# Mutating a nanobody against a halobacterial DUF2087 protein

The nanobody covered a patch of strands, loops and adjoining helices on its target, a DUF2087 domain-containing protein from Halobacteria. This surface mixed aliphatic side chains with amides, hydroxyls and charged groups.

Target sequence, possibly one domain of the full protein: MTHALTYDRDPAAVFADCRDRGRLPRNDALELIVLERLLDDADVTVGETYQKAALNDRLDDAFDDATVRRELVNLGYLQYDNTTNEYTVVKTRLSEAEIRDTTRLADHARDLGVLD

Starting nanobody (VHH) sequence: QVQLVESGGGLVQAGGSLRLSCAASGRTDSIYLMGWFRQAQGKEREFVATIIVKIGKTYYTNSVKGRFTISRDDATNTVYLQMNSLKPEDTAIYYCAARLGFYGARYDDPDNYNYWGQGTQVTVSS

Here is the predicted structure of the unmutated complex.
């Protein structure tokens, strides 16, 4: 899968390391790689709505479910509905333009020199 | 820049219906949410309904579920609010609002909407 950010580490190795440690990367660009892999492995469908428990069952057990869900919501992959505890999949990939428009990611990416 | 223009407000008897429209123009391809808020006299602006533009997912405040329907015409970037079984407590100024760029925060928080229309008055008499 094509990713908007450039990095010098093998994505599969990054994911395997993070999975072994049970933690998302501290680096924002690597975090997107891991999160998008978690979505791919969860086999979710854009436009579909999942109950919290159903989504947890699809997420890799190595990671803390609440942390993963919170990051997926904050970065725009999932829309949360607190009245039903449901998550709707909005997208499984962020484009470079979307990354640049997200205040948190744009600031960090420019500071870290990840965007060419 | 996005501009939002509402129409369709008015005076109606309880039990009646109205259809509000909101036409968006400008940078409409970046709109994530389009929806409706309302403000009754002496109250804070409250969430009514919204739609995630790209995927068509809708959300409603509880007091309007089953009575109000939000929909969108993709070709015209226009959002509609069909309001049925109107009650006097639905009386308010109704505002169209849009959120550009996606951010998975609360869809019902007006602080998360970047652009607002001027509002249209809906008055429901008993």
């Amino acid at each position: 899968m094509t990713h908007a950010l450039t990095y010098d580490r093998d994505p599969a190795a990054v994911f395997a390391d993070c999975r072994d440690r049970g933690r998302l990367p501290r680096n924002d660009a690597l975090e997107l790689i891991v999160l998008e892999r978690l979505l791919d492995d969860a086999d979710v469908t854009v436009g579909e709505t999942y109950q919290k428990a159903a989504l947890n069952d699809r997420l890799d057990d190595a990671f803390d479910d609440a942390t993963v869900r919170r990051e997926l919501v904050n970065l725009g992959y999932l829309q949360y509905d607190n009245t039903t505890n449901e998550y709707t999949v909005v997208k499984t990939r962020l484009s470079e333009a979307e990354i640049r428009d997200t205040t948190r990611l744009a600031d960090h990416a420019r500071d870290l020199g990840v965007l060419d | 820049q996005v501009q939002l223009v509402e129409s369709g407000g008015g005076l109606v008897q309880a039990g009646g219906s109205l259809r509000l429209s909101c036409a968006a123009s400008g940078r409409t391809d970046s709109i994530y949410l389009m929806g409706w808020f309302r403000q009754a006299q002496g109250k804070e602006r409250e969430f009514v309904a919204t739609i995630i533009v790209k995927i068509g997912k809708t959300y409603y405040t509880n007091s309007v579920k089953g009575r109000f329907t939000i929909s969108r015409d993709d070709a015209t970037n226009t959002v509609y609010l069909q309001m049925n079984s109107l009650k006097p407590e639905d009386t308010a100024i109704y505002y169209c609002a849009a959120r550009l760029g996606f951010y998975g925060a609360r869809y019902d928080d007006p602080d998360n909407y970047n652009y607002w229309g001027q509002g249209t008055q809906v008055t429901v008499s008993s």

All structures and binding outcomes came from computational prediction, with nothing measured. Residues are numbered sequentially along each chain, without an antibody numbering scheme.

In the starting model, the nanobody's CDR1 placed Tyr32 against target Val90 and hydrogen-bonded it to target Gln79. In CDR2, Ile52, Ile55, Lys57 and Tyr59 lay across the target's strands. CDR3 set Phe102 among target Leu75, Gly76, Leu94 and Glu98, while its Gly104, Ala105 and Tyr107 hydrogen-bonded to target Val73, Gln79 and Asp81, respectively.

Each mutant was made from, and compared with, the parent sequence, meaning the best design up to that point. All mutations were in the nanobody.

## Alanine 105 to isoleucine

Changing alanine 105 to isoleucine in CDR3 left predicted binding about level. Both residues made a backbone hydrogen bond to target Gln79, and the larger side chain found no additional partner. A bond through the main chain can survive a change of side chain, which probably explains the tolerance. The parent sequence was kept.

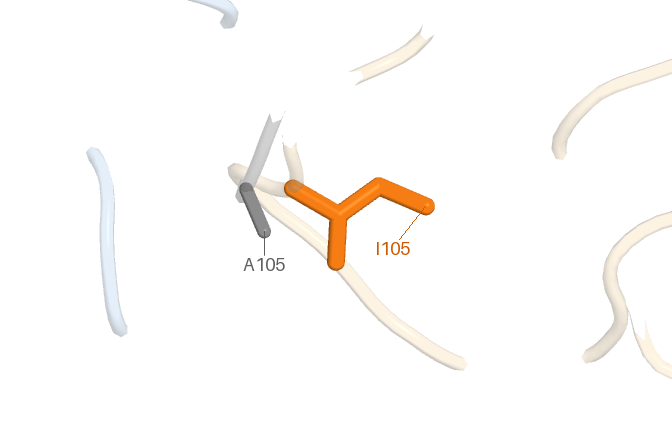
Alanine 105 to isoleucine, with the old side chain gray and the new one orange; target residues, blue in the close-ups, are too distant to be drawn here. Here and below, any dashes link polar atoms that lie close in one sampled model; some don't hold up in repeat predictions, and the text doesn't count them.

## Tyrosine 103 to arginine

A predicted gain followed the mutation of tyrosine 103 to arginine. This CDR3 tyrosine had only grazed target Val73 and Asn74, whereas the arginine packed against target Leu75 and Thr102. Its long, flexible chain and flat guanidinium group apparently reached a surface that the rigid ring had missed. Although nanobody Ile55 lost its contact with target Gly47, the mutant became the parent sequence.

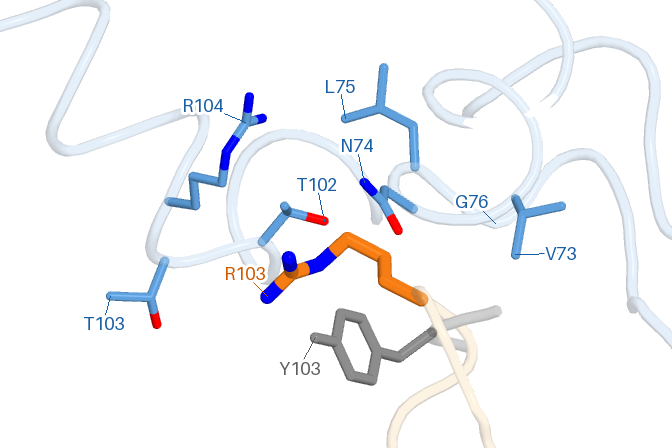
Tyrosine 103 to arginine, shown with target Val73, Asn74, Leu75 and Thr102.

## Isoleucine 52 to tyrosine and glycine 104 to histidine

Combining isoleucine 52 to tyrosine with glycine 104 to histidine caused a large predicted loss. In the parent sequence, Ile52 of CDR2 packed against target Gln79, and Gly104 of CDR3 made a main-chain hydrogen bond with the backbone of target Val73. The mutant could not be placed reliably on the target. Either new ring might have crowded a close approach, but their effects could not be separated.

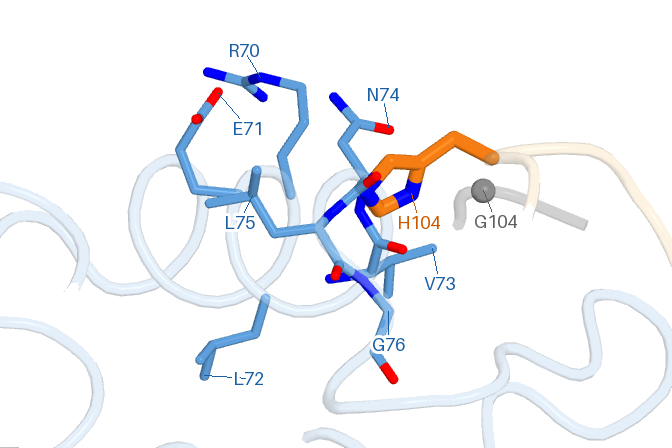
Glycine 104 to histidine, overlaid on the parent's pose beside target Val73, Asn74 and neighboring residues.

## Glycine 101 to proline

The glycine 101 to proline mutant showed a predicted loss. Gly101 in CDR3 had no consistent target contact, while the proline packed against target Glu98. Nanobody Ser30 also met Glu98 and hydrogen-bonded to target Asp101, which formed a salt bridge with nanobody Arg27. However, the backbone bond between nanobody Gly104 and target Val73 disappeared. Proline restricts the main chain and may have bent CDR3 away from a fit worth more than the new contacts.

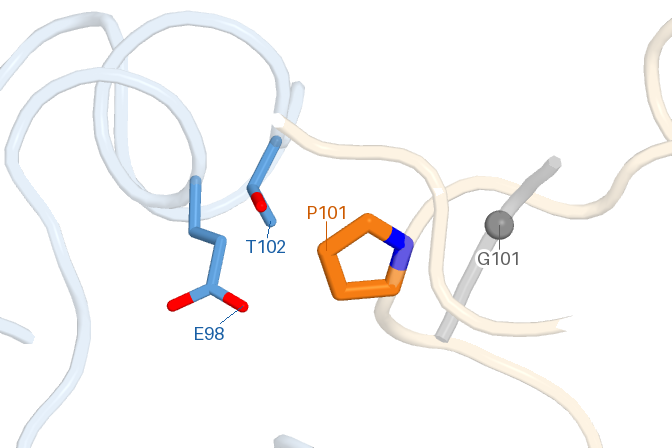
Glycine 101 to proline, with target Glu98 and Thr102.

## Lysine 57 to valine and arginine 103 to lysine

Lysine 57 to valine, together with arginine 103 to lysine, produced a large predicted loss. The valine in CDR2 still packed against target Thr88, as Lys57 had. Lys103, however, gave up the arginine's packing against target Leu75 and Thr102 and only brushed the target from Val73 to Gly76. This suggested that positive charge alone could not replace the arginine's reach and shape, although the valine may have shared in the loss.

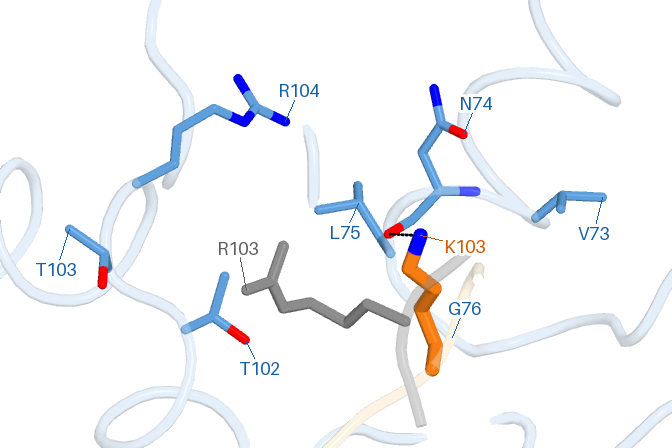
Arginine 103 to lysine, beside target Val73 through Gly76 and Thr102.

## Tyrosine 32 to asparagine and alanine 105 to proline

Pairing tyrosine 32 to asparagine with alanine 105 to proline led to a predicted loss. The short asparagine lost the tyrosine's contacts with target Gln79 and Val90 and merely skimmed target Lys91. Pro105 retained the backbone bond to Gln79.

The nanobody also shifted. Its Ser30 gained contacts with target Ala97, Glu98 and Asp101, but its Phe102 left target Leu94 and Glu98, and its Gly104 lost the bond to target Val73. Removing the ring or stiffening CDR3 could each have caused the movement.

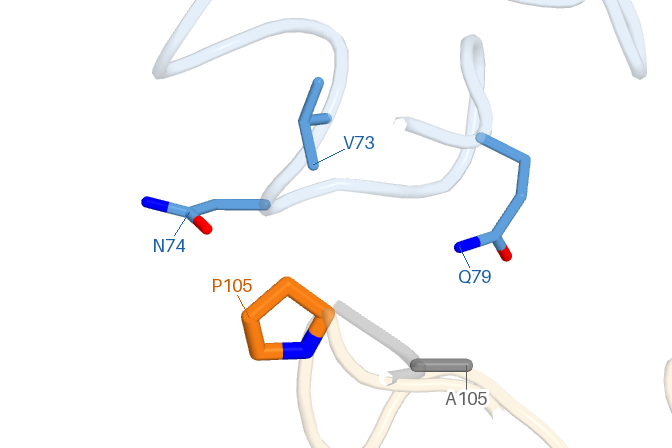
Alanine 105 to proline, with target Val73, Asn74 and Gln79.

## Tyrosine 59 to aspartate and arginine 103 to lysine

The predicted loss was large for tyrosine 59 to aspartate combined with arginine 103 to lysine. Tyr59 of CDR2 had rested on target Gln79 and Asp81, and Arg103 on target Leu75 and Thr102. No trustworthy binding arrangement emerged for the mutant. Aspartate removed a broad ring and may have brought a repelling charge near target Asp81, but Lys103 had already appeared in another large predicted loss, so neither could be singled out.

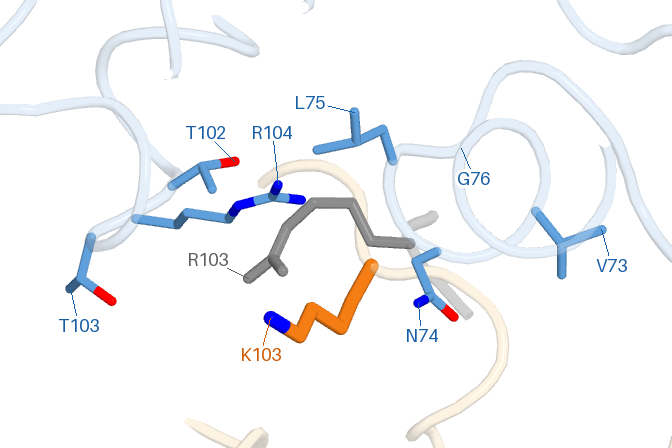
Arginine 103 to lysine, near target Val73, Asn74, Leu75 and Thr102.

## Isoleucine 52 to threonine

On its own, isoleucine 52 to threonine brought a large predicted loss. The isoleucine had packed against target Gln79, and with threonine the nanobody's position became uncertain. Threonine keeps the branched shape but is smaller and more polar. Isoleucine's nonpolar bulk therefore seemed important, either for covering Gln79 or for supporting neighboring nanobody residues.

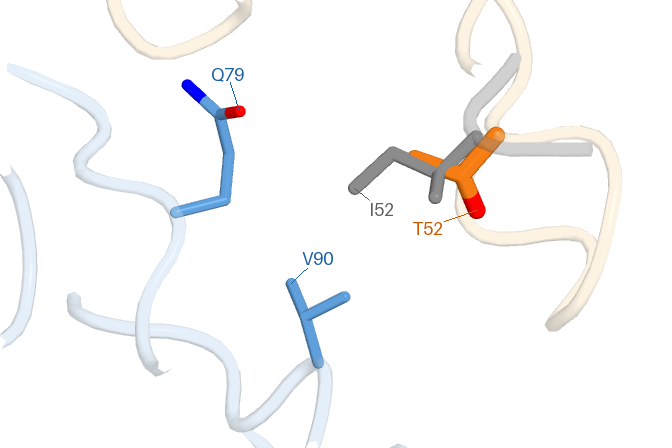
Isoleucine 52 to threonine, superimposed on the parent's pose with target Gln79 and Val90.

## Tyrosine 32 to tryptophan and tyrosine 107 to arginine

Mutating tyrosine 32 to tryptophan and tyrosine 107 to arginine gave a large predicted loss. Each tyrosine had combined packing with a hydrogen bond, Tyr32 at target Val90 and Gln79, and Tyr107 of CDR3 at target Asp81. The mutant had no dependable modelled pose. Tryptophan is wider and lacks the hydroxyl, while arginine offers a charge complementary to Asp81 but gives up the aromatic ring. Either mismatch could have been responsible.

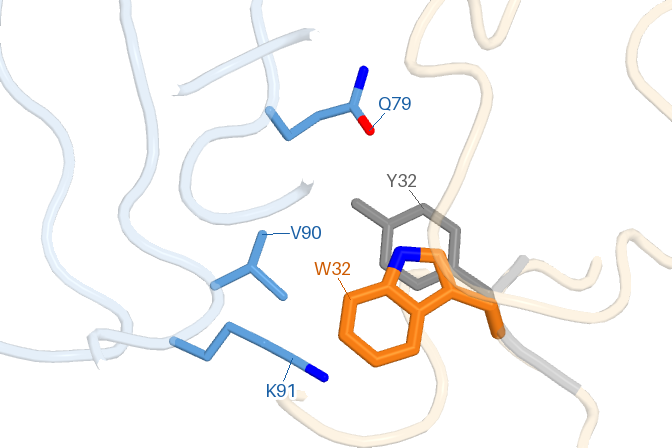
Tyrosine 32 to tryptophan, laid over the parent's pose near target Gln79, Val90 and Lys91.

## Glycine 104 to alanine and arginine 106 to glycine

Glycine 104 to alanine and arginine 106 to glycine, both in CDR3, together yielded a predicted loss. Ala104 packed against target Asn74 in place of the backbone bond to target Val73, and Gly106 lost the arginine's faint contact with target Asn82. Nanobody Ile55 regained target Gly47, but nanobody Ala105 lost its bond to target Gln79, and nanobody Phe102 left target Leu94 and Glu98. The added methyl group, the added flexibility or both appeared to have unseated the loop.

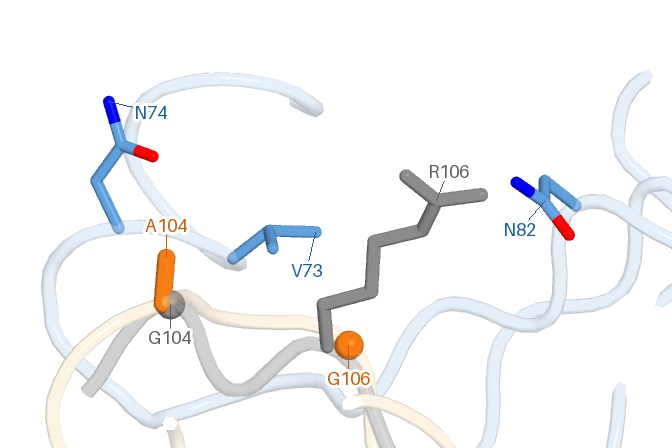
Glycine 104 to alanine and arginine 106 to glycine, with target Val73, Asn74 and Asn82.

## Arginine 106 to leucine

Changing only arginine 106 to leucine resulted in a predicted loss. The arginine had been at the margin of target Asn82, and the leucine made no lasting target contact. So small a change in contacts did not explain the outcome.

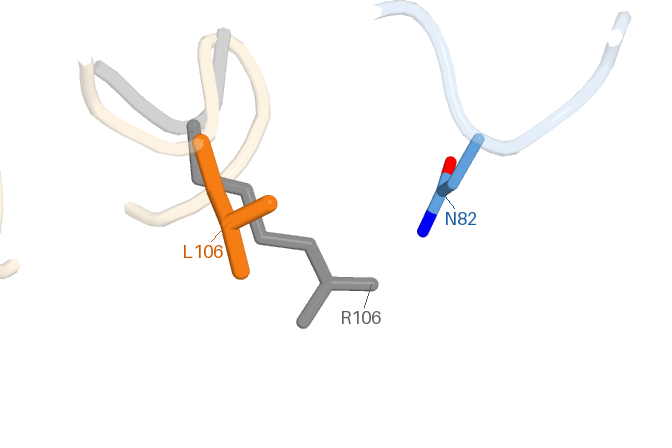
Arginine 106 to leucine, beside target Asn82.

## Isoleucine 52 to valine and lysine 57 to leucine

A large predicted loss accompanied isoleucine 52 to valine with lysine 57 to leucine. These CDR2 residues had packed against target Gln79 and Thr88, respectively, and the mutant could not be positioned with confidence. Valine is only one carbon smaller than isoleucine, so the result, like those with threonine and tyrosine, was compatible with a strict size requirement. Replacing the lysine could also have been costly.

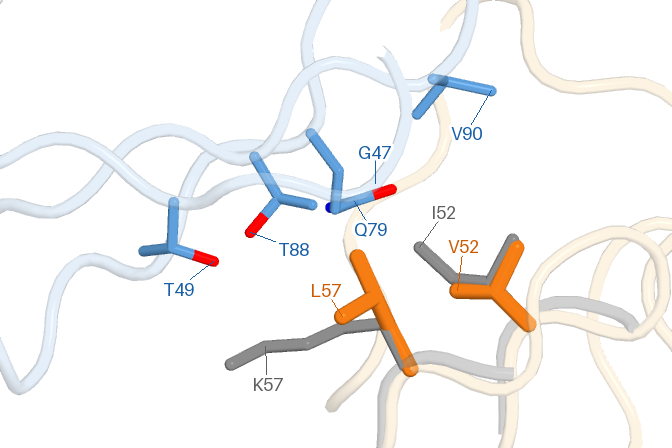
Isoleucine 52 to valine and lysine 57 to leucine, overlaid on the parent's pose with target Thr49, Gln79, Thr88 and Val90.

## Arginine 106 to leucine and aspartate 108 to asparagine

Arginine 106 to leucine combined with aspartate 108 to asparagine delivered a predicted gain. Leu106 again lacked a consistent target contact, but Asn108 in CDR3 hydrogen-bonded to target Asn82, which the aspartate had hardly reached. An amide can both donate and accept hydrogen bonds, and losing a negative charge may have helped near target Asp81.

Because the leucine alone had given a predicted loss, the gain pointed to Asn108, at least alongside Leu106. Both mutations joined Arg103 in the new parent sequence.

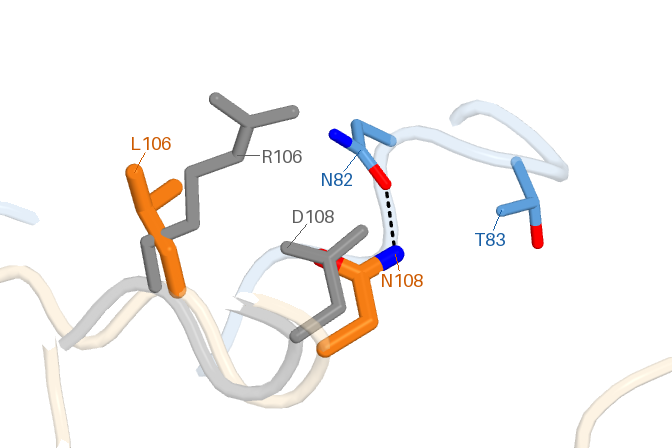
Arginine 106 to leucine and aspartate 108 to asparagine, with target Asn82 and Thr83.

## Serine 30 to glycine and tyrosine 32 to leucine

In CDR1, serine 30 to glycine plus tyrosine 32 to leucine incurred a large predicted loss. Ser30 had no regular target partner, and Gly30 only grazed target Asp101. Leu32 gave up target Gln79 and Val90 for glancing contacts with target Lys91 and Glu98.

The nanobody moved, bringing its Ile52 onto target Val90 and its Tyr107 onto target Gln79. Its Phe102 separated from target Leu94 and Glu98, and its Arg103 lost a hydrogen bond to target Thr102 that was present in the current parent. The pattern resembled the earlier shift in the Asn32 mutant, though this pair did not isolate the cause.

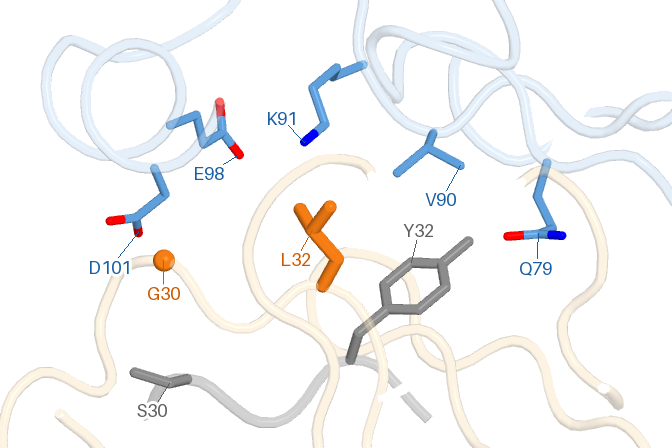
Serine 30 to glycine and tyrosine 32 to leucine, with target Gln79, Val90, Lys91, Glu98 and Asp101.

## Aspartate 29 to serine

Predicted binding was essentially unchanged by aspartate 29 to serine. Neither residue at this CDR1 position held a contact with the target, so the charge appeared to matter little. The parent sequence stayed as it was.

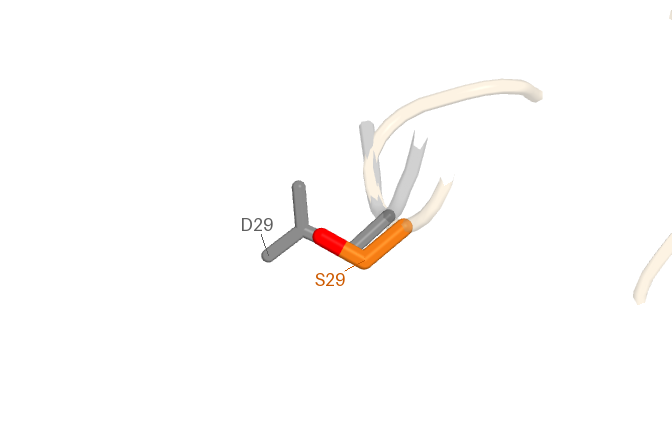
Aspartate 29 to serine, with no target residue near enough to be shown.

## Aspartate 29 to serine and tyrosine 32 to leucine

Aspartate 29 to serine with tyrosine 32 to leucine came out as a large predicted loss. Ser29 lightly touched target Asp101, while Leu32 lost target Gln79 and Val90 and only brushed target Lys91. The nanobody shifted, its Arg27 forming a salt bridge with target Asp101 and its Ile52 meeting target Val90. Again, nanobody Phe102 lost target Leu94 and Glu98, and nanobody Arg103 lost its bond to target Thr102.

Since Ser29 alone had been neutral, Leu32 was the likely cause. The tyrosine's ring and hydroxyl seemed to hold the nanobody in an orientation that also seated CDR3.

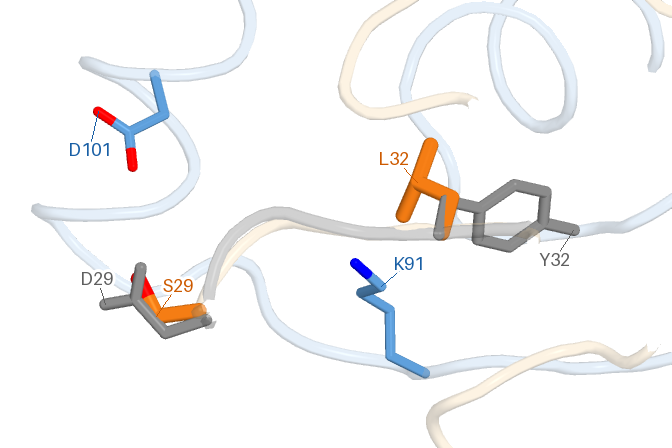
Aspartate 29 to serine and tyrosine 32 to leucine, with the parent laid onto the mutant's pose beside target Lys91 and Asp101.

## The best design and the target's preferences

The best design carried tyrosine 103 to arginine, arginine 106 to leucine and aspartate 108 to asparagine. It showed a large predicted gain over the start, and its interface was modelled with confidence.

Final nanobody sequence: QVQLVESGGGLVQAGGSLRLSCAASGRTDSIYLMGWFRQAQGKEREFVATIIVKIGKTYYTNSVKGRFTISRDDATNTVYLQMNSLKPEDTAIYYCAARLGFRGALYNDPDNYNYWGQGTQVTVSS

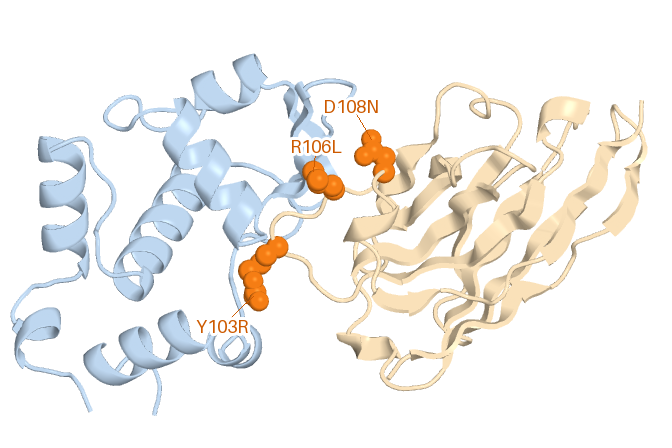
The final complex, with the target pale blue, the nanobody pale orange and side chains that differ from the start as orange spheres.

On the target's strands, the predictions favored nanobody Tyr32 for both bonding to Gln79 and covering Val90, and the nonpolar Ile52 against Gln79. The best design also kept Ile55 on target Val90, Lys57 on target Thr88 and bonded to target Thr49, Tyr59 over target Gln79 and Asp81, and Tyr107 at target Asp81. The evidence for these four was weaker, since none was mutated alone.

In CDR3, the predictions favored arginine at 103, packing against target Leu75 and bonding to target Thr102, and a neutral amide at 108 for target Asn82. The best design retained the aromatic Phe102 among target Gly76, Lys91, Leu94 and Glu98, along with backbone bonds from Gly104 to target Val73 and from Ala105 to target Gln79. Position 105 tolerated isoleucine, and position 29 tolerated serine.

The predictions argued against leucine at 32, threonine at 52, proline at 101 and leucine at 106 without Asn108. Other replacements at 32 and 52, lysine at 103 and added side chains at 104 appeared only in paired mutants with predicted losses, and so warranted caution. New CDR1 contacts with target Asp101 never made up for disturbing CDR3's fit against the target's helices.